# Side-chain swaps in an antibody Fv modelled against a DUF2283 protein

The target is a DUF2283 domain-containing protein from the TACK group.

Target sequence: MRVRYDKRHDILYIDVAPGKKARETQPLNDDIFVDLDEEGNIVGIEIWNASENIVEALAEPLIEKVKKSLEKSVMAGKGS

Starting Fv, numbered sequentially along each chain: VH: EVQLQESGAELMKPGASVKISCKATGYIFTASIMEWIKQRPGHSLEWIGEIFLQKLKTYYNEKVKGKVTFTADASSNTAYMQLSSLTSEDSAVYYCARGGQPFDYWGQGTTLTVSS VL: DIELTQSPATLSVTPGDSVSLSCRASQSIGDDLHWYQQKSHESPRLLIKYATYLMSGIPSRFSGSGSGTDFTLSINSVETEDFGVYFCQQLEGDPYTFGGGTKLDIK

Predicted starting complex, target first:
């Protein structure tokens, strides 16, 4: 697996199967695409507008983890 | 199946303009990059430039600045390359290719002949 | 511009011979070097990407090696279908560039 950032176009490529030819590309959403070979196996993932999408993708899981930790602390304080 | 189909051969006079088309099927045209490549007889391949189809942003090899214009029509999945002020140096085969990675799919080539 | 120098310009061989084709970059391009085959009257065909990754559908007698400035395409036991011109390409710099090509001919 190989990761490449195209700074000219702001696209992050995740080459899941190096050496496989991408026959078809299917969208997961407006910015995230899955590259498929002739057999339908995933060979790549493309993240367009990567600088914006990478920040959001990293921030959301971290924010949820902090929220859950705070909720546990508040509930433990009330139950004691 | 990914396919790139270019327009037919062109015979042009010096000073004219020509527009070569490249129709794409089998993938998401507007989430792709189209590359354009020139090959003169007995010469290597020369990268002309590319068009980033999501935003219609163009990048040209400085050697062809002012000679070449890229456009696209998303409704017909077709990219275009226009060559202006033609000379005999423009006689070549012109390829479109899918970019964003090494060029994995190529058109069949469009032969342009410029003669007086 | 990053210049790619291919050698030899022409290589004449008999089917069954093993050969190596050279591509040298004028500055380091890491592994951003790709190999194409072009047969007479055909479009180029991608053989190897990122110096070493053989594309699916390409015979295993083809392999690539190198990094930085010096790269090699190897063909073990050349077959008659392998004759044509081989180009290297770099995508590291602006503009993208191709080598001058190596013509693989039958002896």
């Amino acid at each position: 697996m190989r990761v490449r950032y195209d700074k000219r176009h702001d696209i992050l490529y995740i080459d899941v199967a190096p050496g496989k030819k991408a026959r078809e590309t299917q969208p997961l959403n407006d910015d995230i695409f899955v590259d498929l070979d002739e057999e339908g196996n995933i060979v790549g993932i493309e993240i367009w507008n990567a600088s914006e999408n990478i920040v959001e993708a990293l921030a959301e899981p971290l924010i949820e983890k902090v929220k859950k930790s705070l909720e546990k602390s508040v509930m433990a304080g009330k139950g004691s | 199946e990914v396919q790139l189909q270019e327009s037919g051969a062109e015979l042009m006079k010096p000073g004219a303009s020509v527009k070569i088309s490249c129709k794409a099927t089998g993938y998401i045209f507007t989430a792709s990059i189209m590359e354009w490549i020139k090959q003169r007889p007995g010469h290597s391949l020369e990268w002309i430039g590319e068009i980033f189809l999501q935003k219609l942003k163009t990048y040209y090899n400085e050697k062809v600045k002012g000679k070449v214009t890229f456009t696209a029509d998303a409704s017909s999945n077709t990219a275009y390359m226009q060559l202006s002020s033609l000379t005999s140096e423009d006689s070549a085969v012109y390829y479109c290719a899918r970019g964003g990675q090494p060029f994995d799919y190529w058109g069949q080539g469009t032969t342009l002949t410029v003669s007086s | 511009d990053i210049e790619l120098t291919q050698s030899p310009a022409t290589l004449s061989v008999t089917p069954g011979d093993s050969v190596s084709l050279s591509c040298r970059a004028s500055q380091s391009i890491g592994d951003d070097l790709h190999w194409y085959q072009q047969k007479s009257h055909e479009s180029p065909r991608l053989l190897i990407k990122y110096a070493t990754y053989l594309m699916s559908g390409i015979p295993s007698r083809f392999s690539g090696s190198g990094s930085g400035t010096d790269f090699t395409l190897s063909i073990n036991s050349v077959e008659t279908e392998d004759f044509g011109v081989y180009f290297c390409q770099q995508l590291e710099g602006d503009p993208y560039t191709f080598g001058g090509g190596t013509k693989l001919d039958i002896k």

All structures here are computed, and every statement about binding is a prediction drawn from their interfaces rather than a measurement.

## Light Asp32Asn

This swap removes a negative charge from CDR-L1. The starting design has no reliable placement on the target, so light Asp32 has no assignable partner. The predicted call is no change in binding. The variant is also unplaced, and the parent sequence stands.

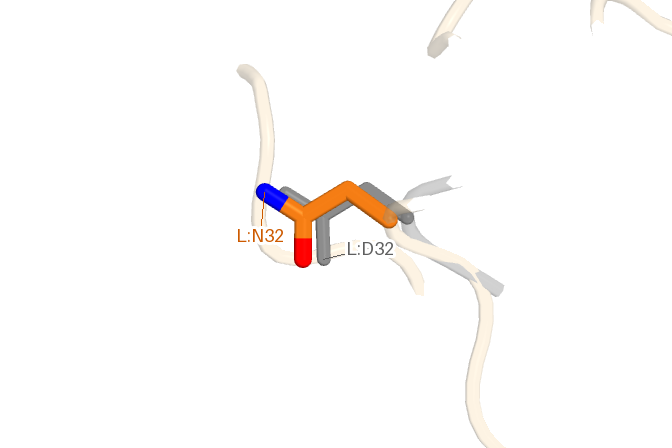
Light Asp32Asn, with no target residue near enough to draw; close-ups show old side chains in gray, new ones in orange and target residues in blue. Throughout, dashed lines are the polar contacts of just the one model drawn; the discussion ignores those that don't recur across predictions.

## Light Tyr53His/Leu54Tyr

Both swaps lie in CDR-L2, where neither original residue has defined contacts. In their presence, predicted binding appears unaffected. The complex remains too uncertain to interpret, and neither is kept.

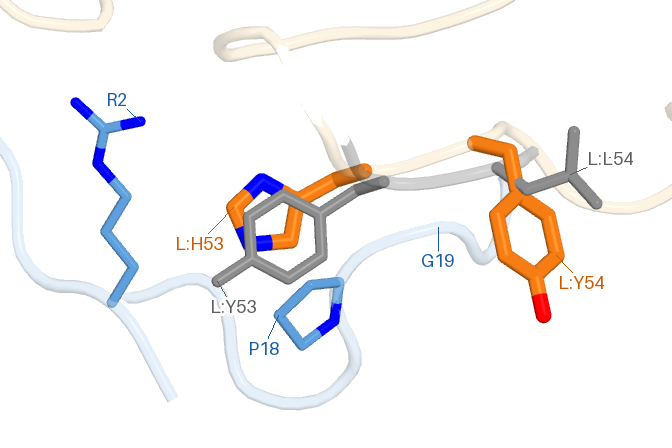
Light Tyr53His/Leu54Tyr with target Arg2, Pro18 and Gly19.

## Heavy Ala31Leu/Tyr59Phe

One swap enlarges a CDR-H1 side chain and the other removes a CDR-H2 hydroxyl, again at positions without known partners. The variant behaves as a compromised binder in the prediction. With no dependable pose, contacts cannot explain the decline. Both swaps are dropped.

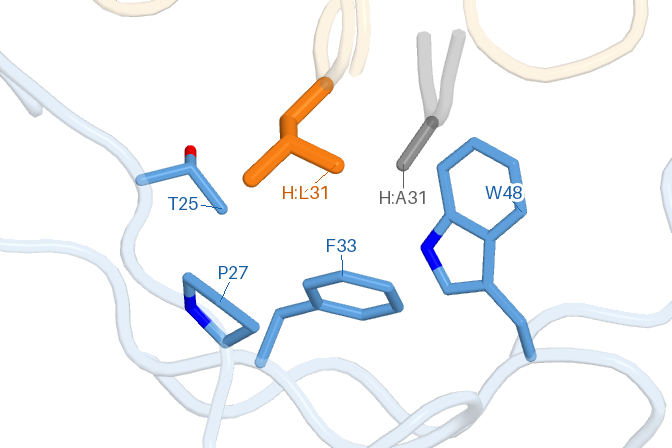
Heavy Ala31Leu with target Thr25, Pro27, Phe33 and Trp48.

## Heavy Ile28Val/Tyr59Ile

These swaps shorten a CDR-H1 residue and replace a CDR-H2 ring with a branched chain, neither having established contacts. Against the target, the variant is predicted to be about as good a binder as the parent sequence. Its placement is still unresolved, and it is set aside.

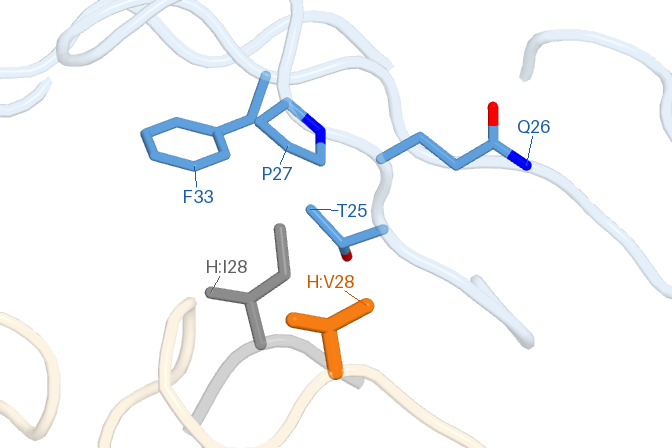
Heavy Ile28Val with target Thr25, Gln26, Pro27 and Phe33.

## Heavy Phe52Asn / light Tyr50Glu

Aromatic residues in CDR-H2 and CDR-L2, both without assignable contacts, give way to an amide and an acid. The pair amounts to a large upgrade in predicted binding.

The Fv now adopts a credible pose. Heavy Asn52 hydrogen-bonds to target His9 in a loop, and light Glu50 forms a salt bridge with target Arg2 on a strand. Polar partners plausibly suit these sites better than bulky rings, although neither swap can be credited alone. This variant becomes the parent sequence.

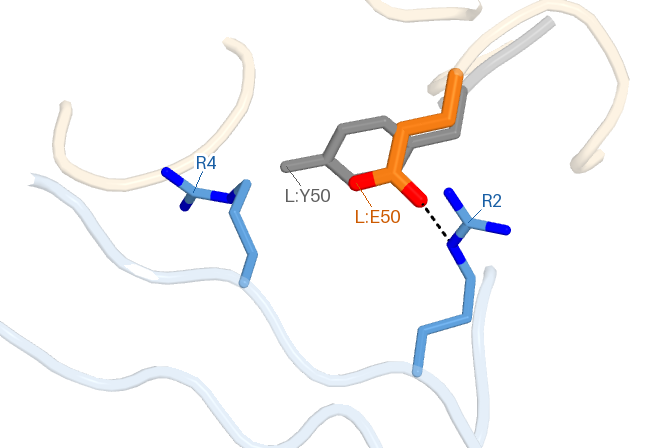
Light Tyr50Glu with target Arg2 and Arg4.

## Heavy Ile33Thr / light Asp31Tyr

In the parent sequence, heavy Ile33 of CDR-H1 rests against target His9, and light Asp31 of CDR-L1 pairs with the charge of target Arg2. The predicted call for this variant is sharply reduced binding.

Heavy Thr33 still meets target His9, while light Tyr31 lies against target Arg2 without a salt bridge. The light Glu50 backbone gains a hydrogen bond to that arginine, and the heavy Gly100 backbone loses one to target Tyr13. The missing charge pair is a likely cost, though the smaller, more polar threonine may contribute. Neither swap is kept.

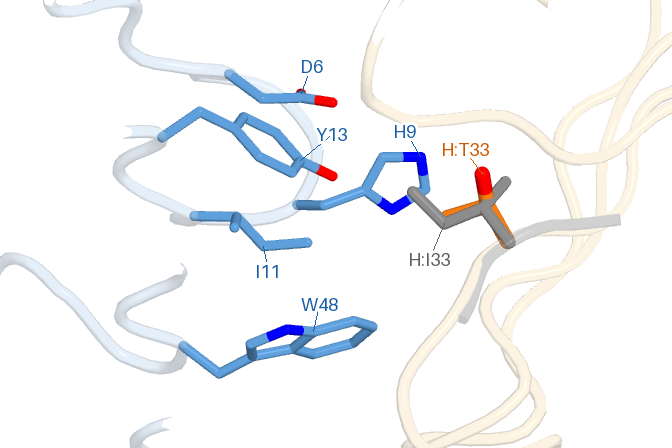
Heavy Ile33Thr with target Asp6, His9, Ile11, Tyr13 and Trp48.

## Heavy Glu50Leu/Tyr59Leu

Both CDR-H2 residues press against target Arg8 and His9. Heavy Glu50 also makes a salt bridge to the arginine and a hydrogen bond to the histidine, while heavy Tyr59 hydrogen-bonds to the arginine's backbone. With both leucines present, predicted binding appears greatly diminished.

Heavy Leu50 touches only target His9, and heavy Leu59 only target Arg8. Leucine can neither balance a charge nor form side-chain hydrogen bonds, which probably outweighs a new contact between heavy Ile33 and target Trp48. The parent sequence stands.

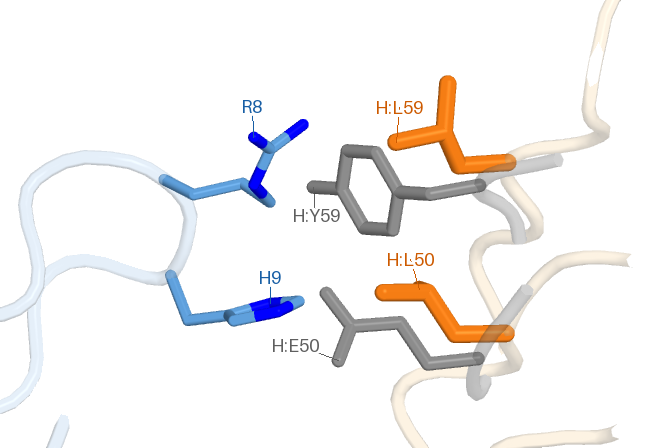
Heavy Glu50Leu/Tyr59Leu with target Arg8 and His9.

## Heavy Ile33Ser/Glu50Thr

Small hydroxyl residues replace heavy Ile33, which flanks target His9, and heavy Glu50, which engages both target Arg8 and His9. The variant is modelled as a severely compromised binder.

The pose is no longer reliable. Threonine is neutral and shorter than glutamate, and serine offers little packing surface, so the hold on this target loop may be lost. Both variants lacking heavy Glu50 fare poorly, but each carries a second swap. This pair is discarded.

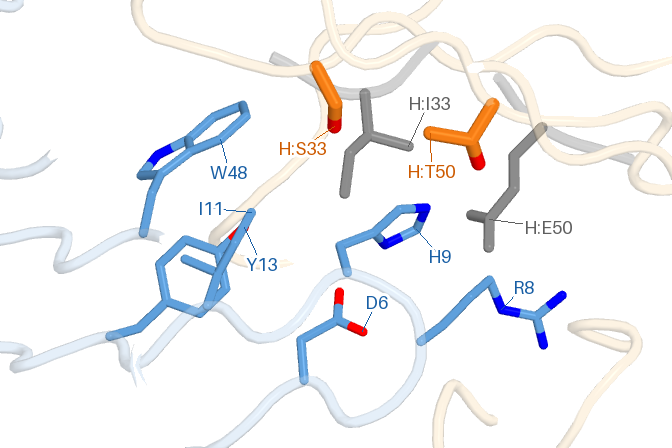
Heavy Ile33Ser/Glu50Thr with target Asp6, Arg8, His9, Ile11, Tyr13 and Trp48.

## Light Leu54Glu

Light Leu54 in CDR-L2 only grazes target Gly19. Against the target, the glutamate variant is expected to bind about as well as the parent sequence. The same faint contact persists, suggesting a peripheral position where the charge finds no partner. The swap is not retained.

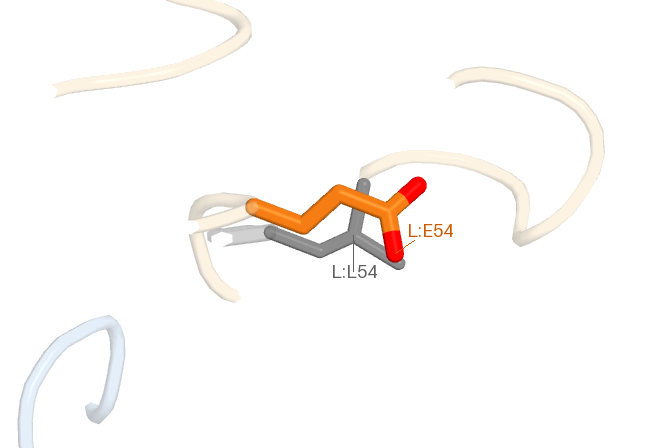
Light Leu54Glu, with no target residue near enough to draw.

## Heavy Tyr59Trp

Heavy Tyr59 covers target Arg8 and His9 and hydrogen-bonds to the Arg8 backbone. Tryptophan here counts as a neutral swap for predicted binding. It contacts both residues but lacks the hydrogen bond, so a broad aromatic face may matter more than the hydroxyl. Tyrosine stays.

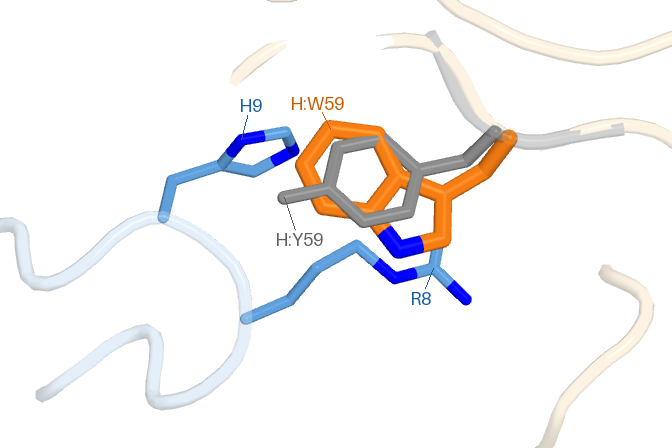
Heavy Tyr59Trp with target Arg8 and His9.

## Light Ser56Asp

Light Ser56 in CDR-L2 shares a backbone-to-backbone hydrogen bond with target Gly19. The predicted call for aspartate is enhanced binding.

Light Asp56 preserves that bond and adds contact with target Lys20. An acid plausibly suits a loop carrying target Lys20 and Lys21, although no salt bridge is modelled. The swap joins the parent sequence.

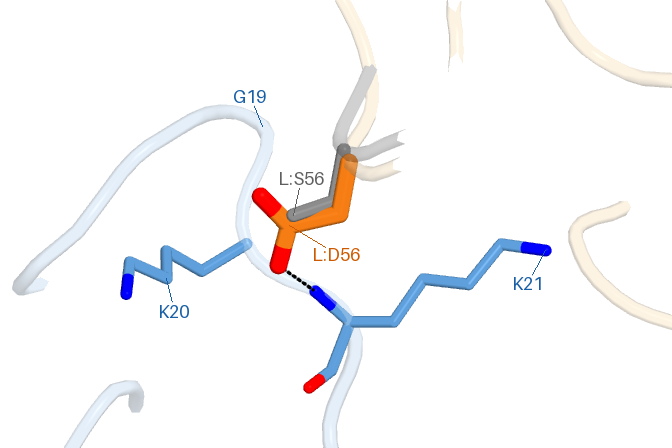
Light Ser56Asp with target Gly19, Lys20 and Lys21.

## Heavy Gln101Thr / light Asp32Asn

Heavy Gln101 in CDR-H3 leans on target Tyr13, while light Asp32 has no consistent partner. In the presence of these swaps, computed binding appears unaffected. Heavy Thr101 still reaches the tyrosine and light Asn32 remains unengaged, which fits the unchanged result. Neither is carried forward.

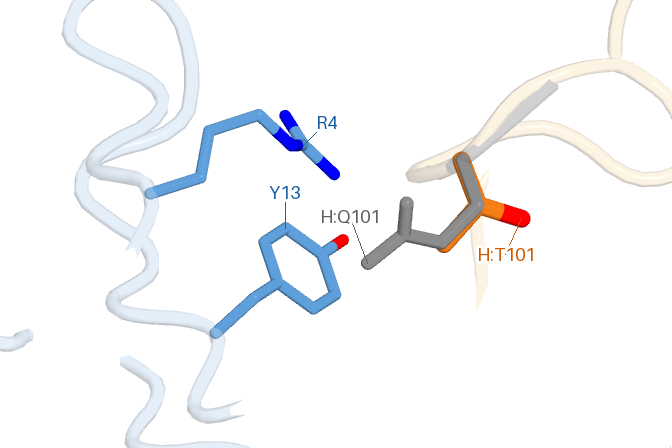
Heavy Gln101Thr with target Arg4 and Tyr13.

## Light Asp32Asn/Glu92Tyr

These swaps remove acids from CDR-L1 and CDR-L3, neither of which contacts the target consistently. The variant behaves in the model as a binder equivalent to the parent sequence. Neither replacement finds a partner, and heavy Gln101 loses contact with target Tyr13 at no evident cost. The parent sequence is unchanged.

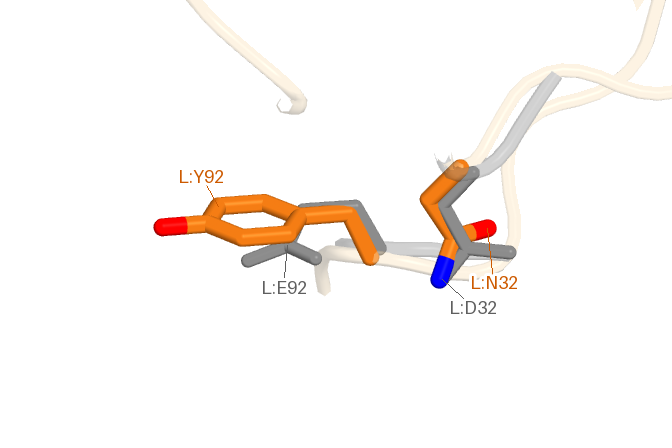
Light Asp32Asn/Glu92Tyr, with no target residue near enough to draw.

## Heavy Pro102Gly / light Asp32Asn

Neither heavy Pro102 in CDR-H3 nor light Asp32 holds a persistent contact with the target. This variant is predicted to be a better binder than the parent sequence.

Heavy Gly102 makes no lasting contact itself, but light Asn32 and heavy Gln101 now rest against target Arg4, and light Asp31 gains a salt bridge to it. The heavy Gly100 backbone loses its hydrogen bond to target Tyr13. Glycine may free CDR-H3 so that both chains settle around the arginine. Light Asp32Asn brings no gain in earlier variants, but the glycine is never tested alone, so both may be needed. Both enter the parent sequence.

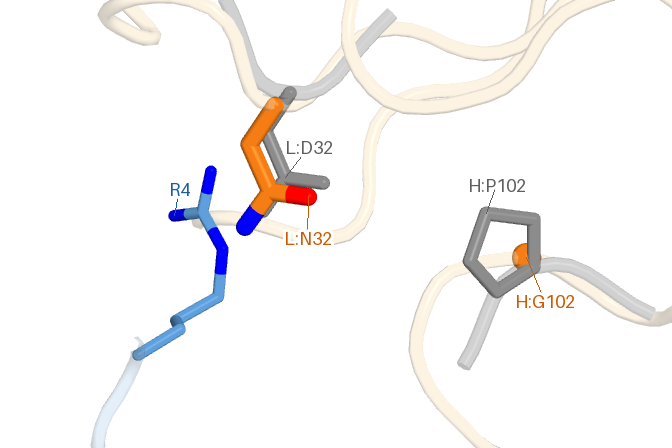
Heavy Pro102Gly / light Asp32Asn with target Arg4.

## Heavy Ile28Trp / light Lys49Val

Heavy Ile28 nestles against target Thr25, Pro27 and Phe33. Light Lys49, a framework residue, forms a salt bridge with target Asp15 and touches target Pro18. Together the swaps amount to a downgrade in predicted binding.

Heavy Trp28 retains target Thr25 and Pro27 and hydrogen-bonds to the Thr25 backbone, but loses target Phe33. Light Val49 gives up its predecessor's contacts and merely brushes target Gly19. Heavy Gln101 gains a hydrogen bond to target Asp15, and light Glu50 no longer sits near that like charge. These gains apparently fail to offset the lost salt bridge and packing, though the swaps cannot be separated. Neither is kept.

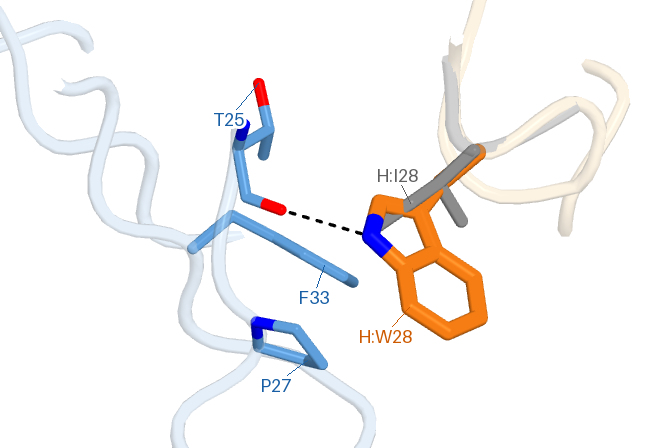
Heavy Ile28Trp with target Thr25, Pro27 and Phe33.

## Final design and target preferences

The best design carries heavy Phe52Asn/Pro102Gly and light Asp32Asn/Tyr50Glu/Ser56Asp. It has a confidently modelled interface and is predicted to bind far better than the start.

Final sequence: VH: EVQLQESGAELMKPGASVKISCKATGYIFTASIMEWIKQRPGHSLEWIGEINLQKLKTYYNEKVKGKVTFTADASSNTAYMQLSSLTSEDSAVYYCARGGQGFDYWGQGTTLTVSS VL: DIELTQSPATLSVTPGDSVSLSCRASQSIGDNLHWYQQKSHESPRLLIKEATYLMDGIPSRFSGSGSGTDFTLSINSVETEDFGVYFCQQLEGDPYTFGGGTKLDIK

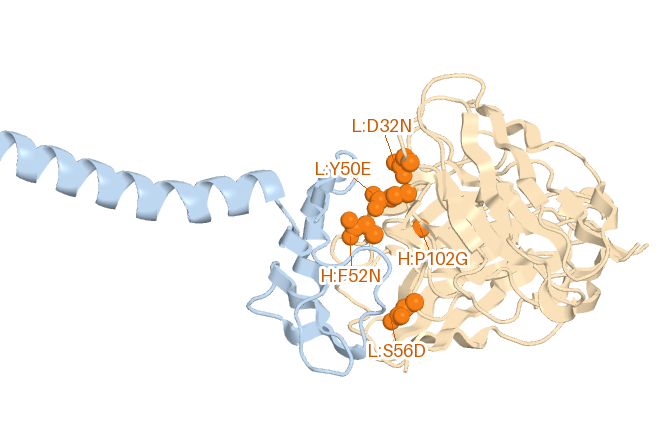
The final complex, with the target in pale blue, the binder in pale orange and side chains that differ from the start as orange spheres.

The predictions favor acids facing the target's basic patches. Light Asp31 and Glu50 pair with target Arg2 and Arg4, with light Asn32 and heavy Gln101 alongside, possibly helped by a flexible heavy Gly102. Heavy Glu50 and light Asp94 pair with target Arg8, and light Asp56, the only swap to improve predicted binding alone, lies beside target Lys20 and Lys21. Target Asp15 takes the opposite charge, from light Lys49.

Around target Arg8 and His9, the models favor a small amide at heavy 52, isoleucine at heavy 33 and tyrosine or tryptophan at heavy 59. Heavy Ile28 and Ala31 supply compact nonpolar contact with target Phe33. Heavy Gln54 and Lys55 hydrogen-bond to target Asn49, though neither is varied.

The predictions disfavor variants that remove the charge at heavy 50, light 31 or light 49, shrink heavy 33, or put tryptophan at heavy 28, although each of these cautions rests on paired swaps.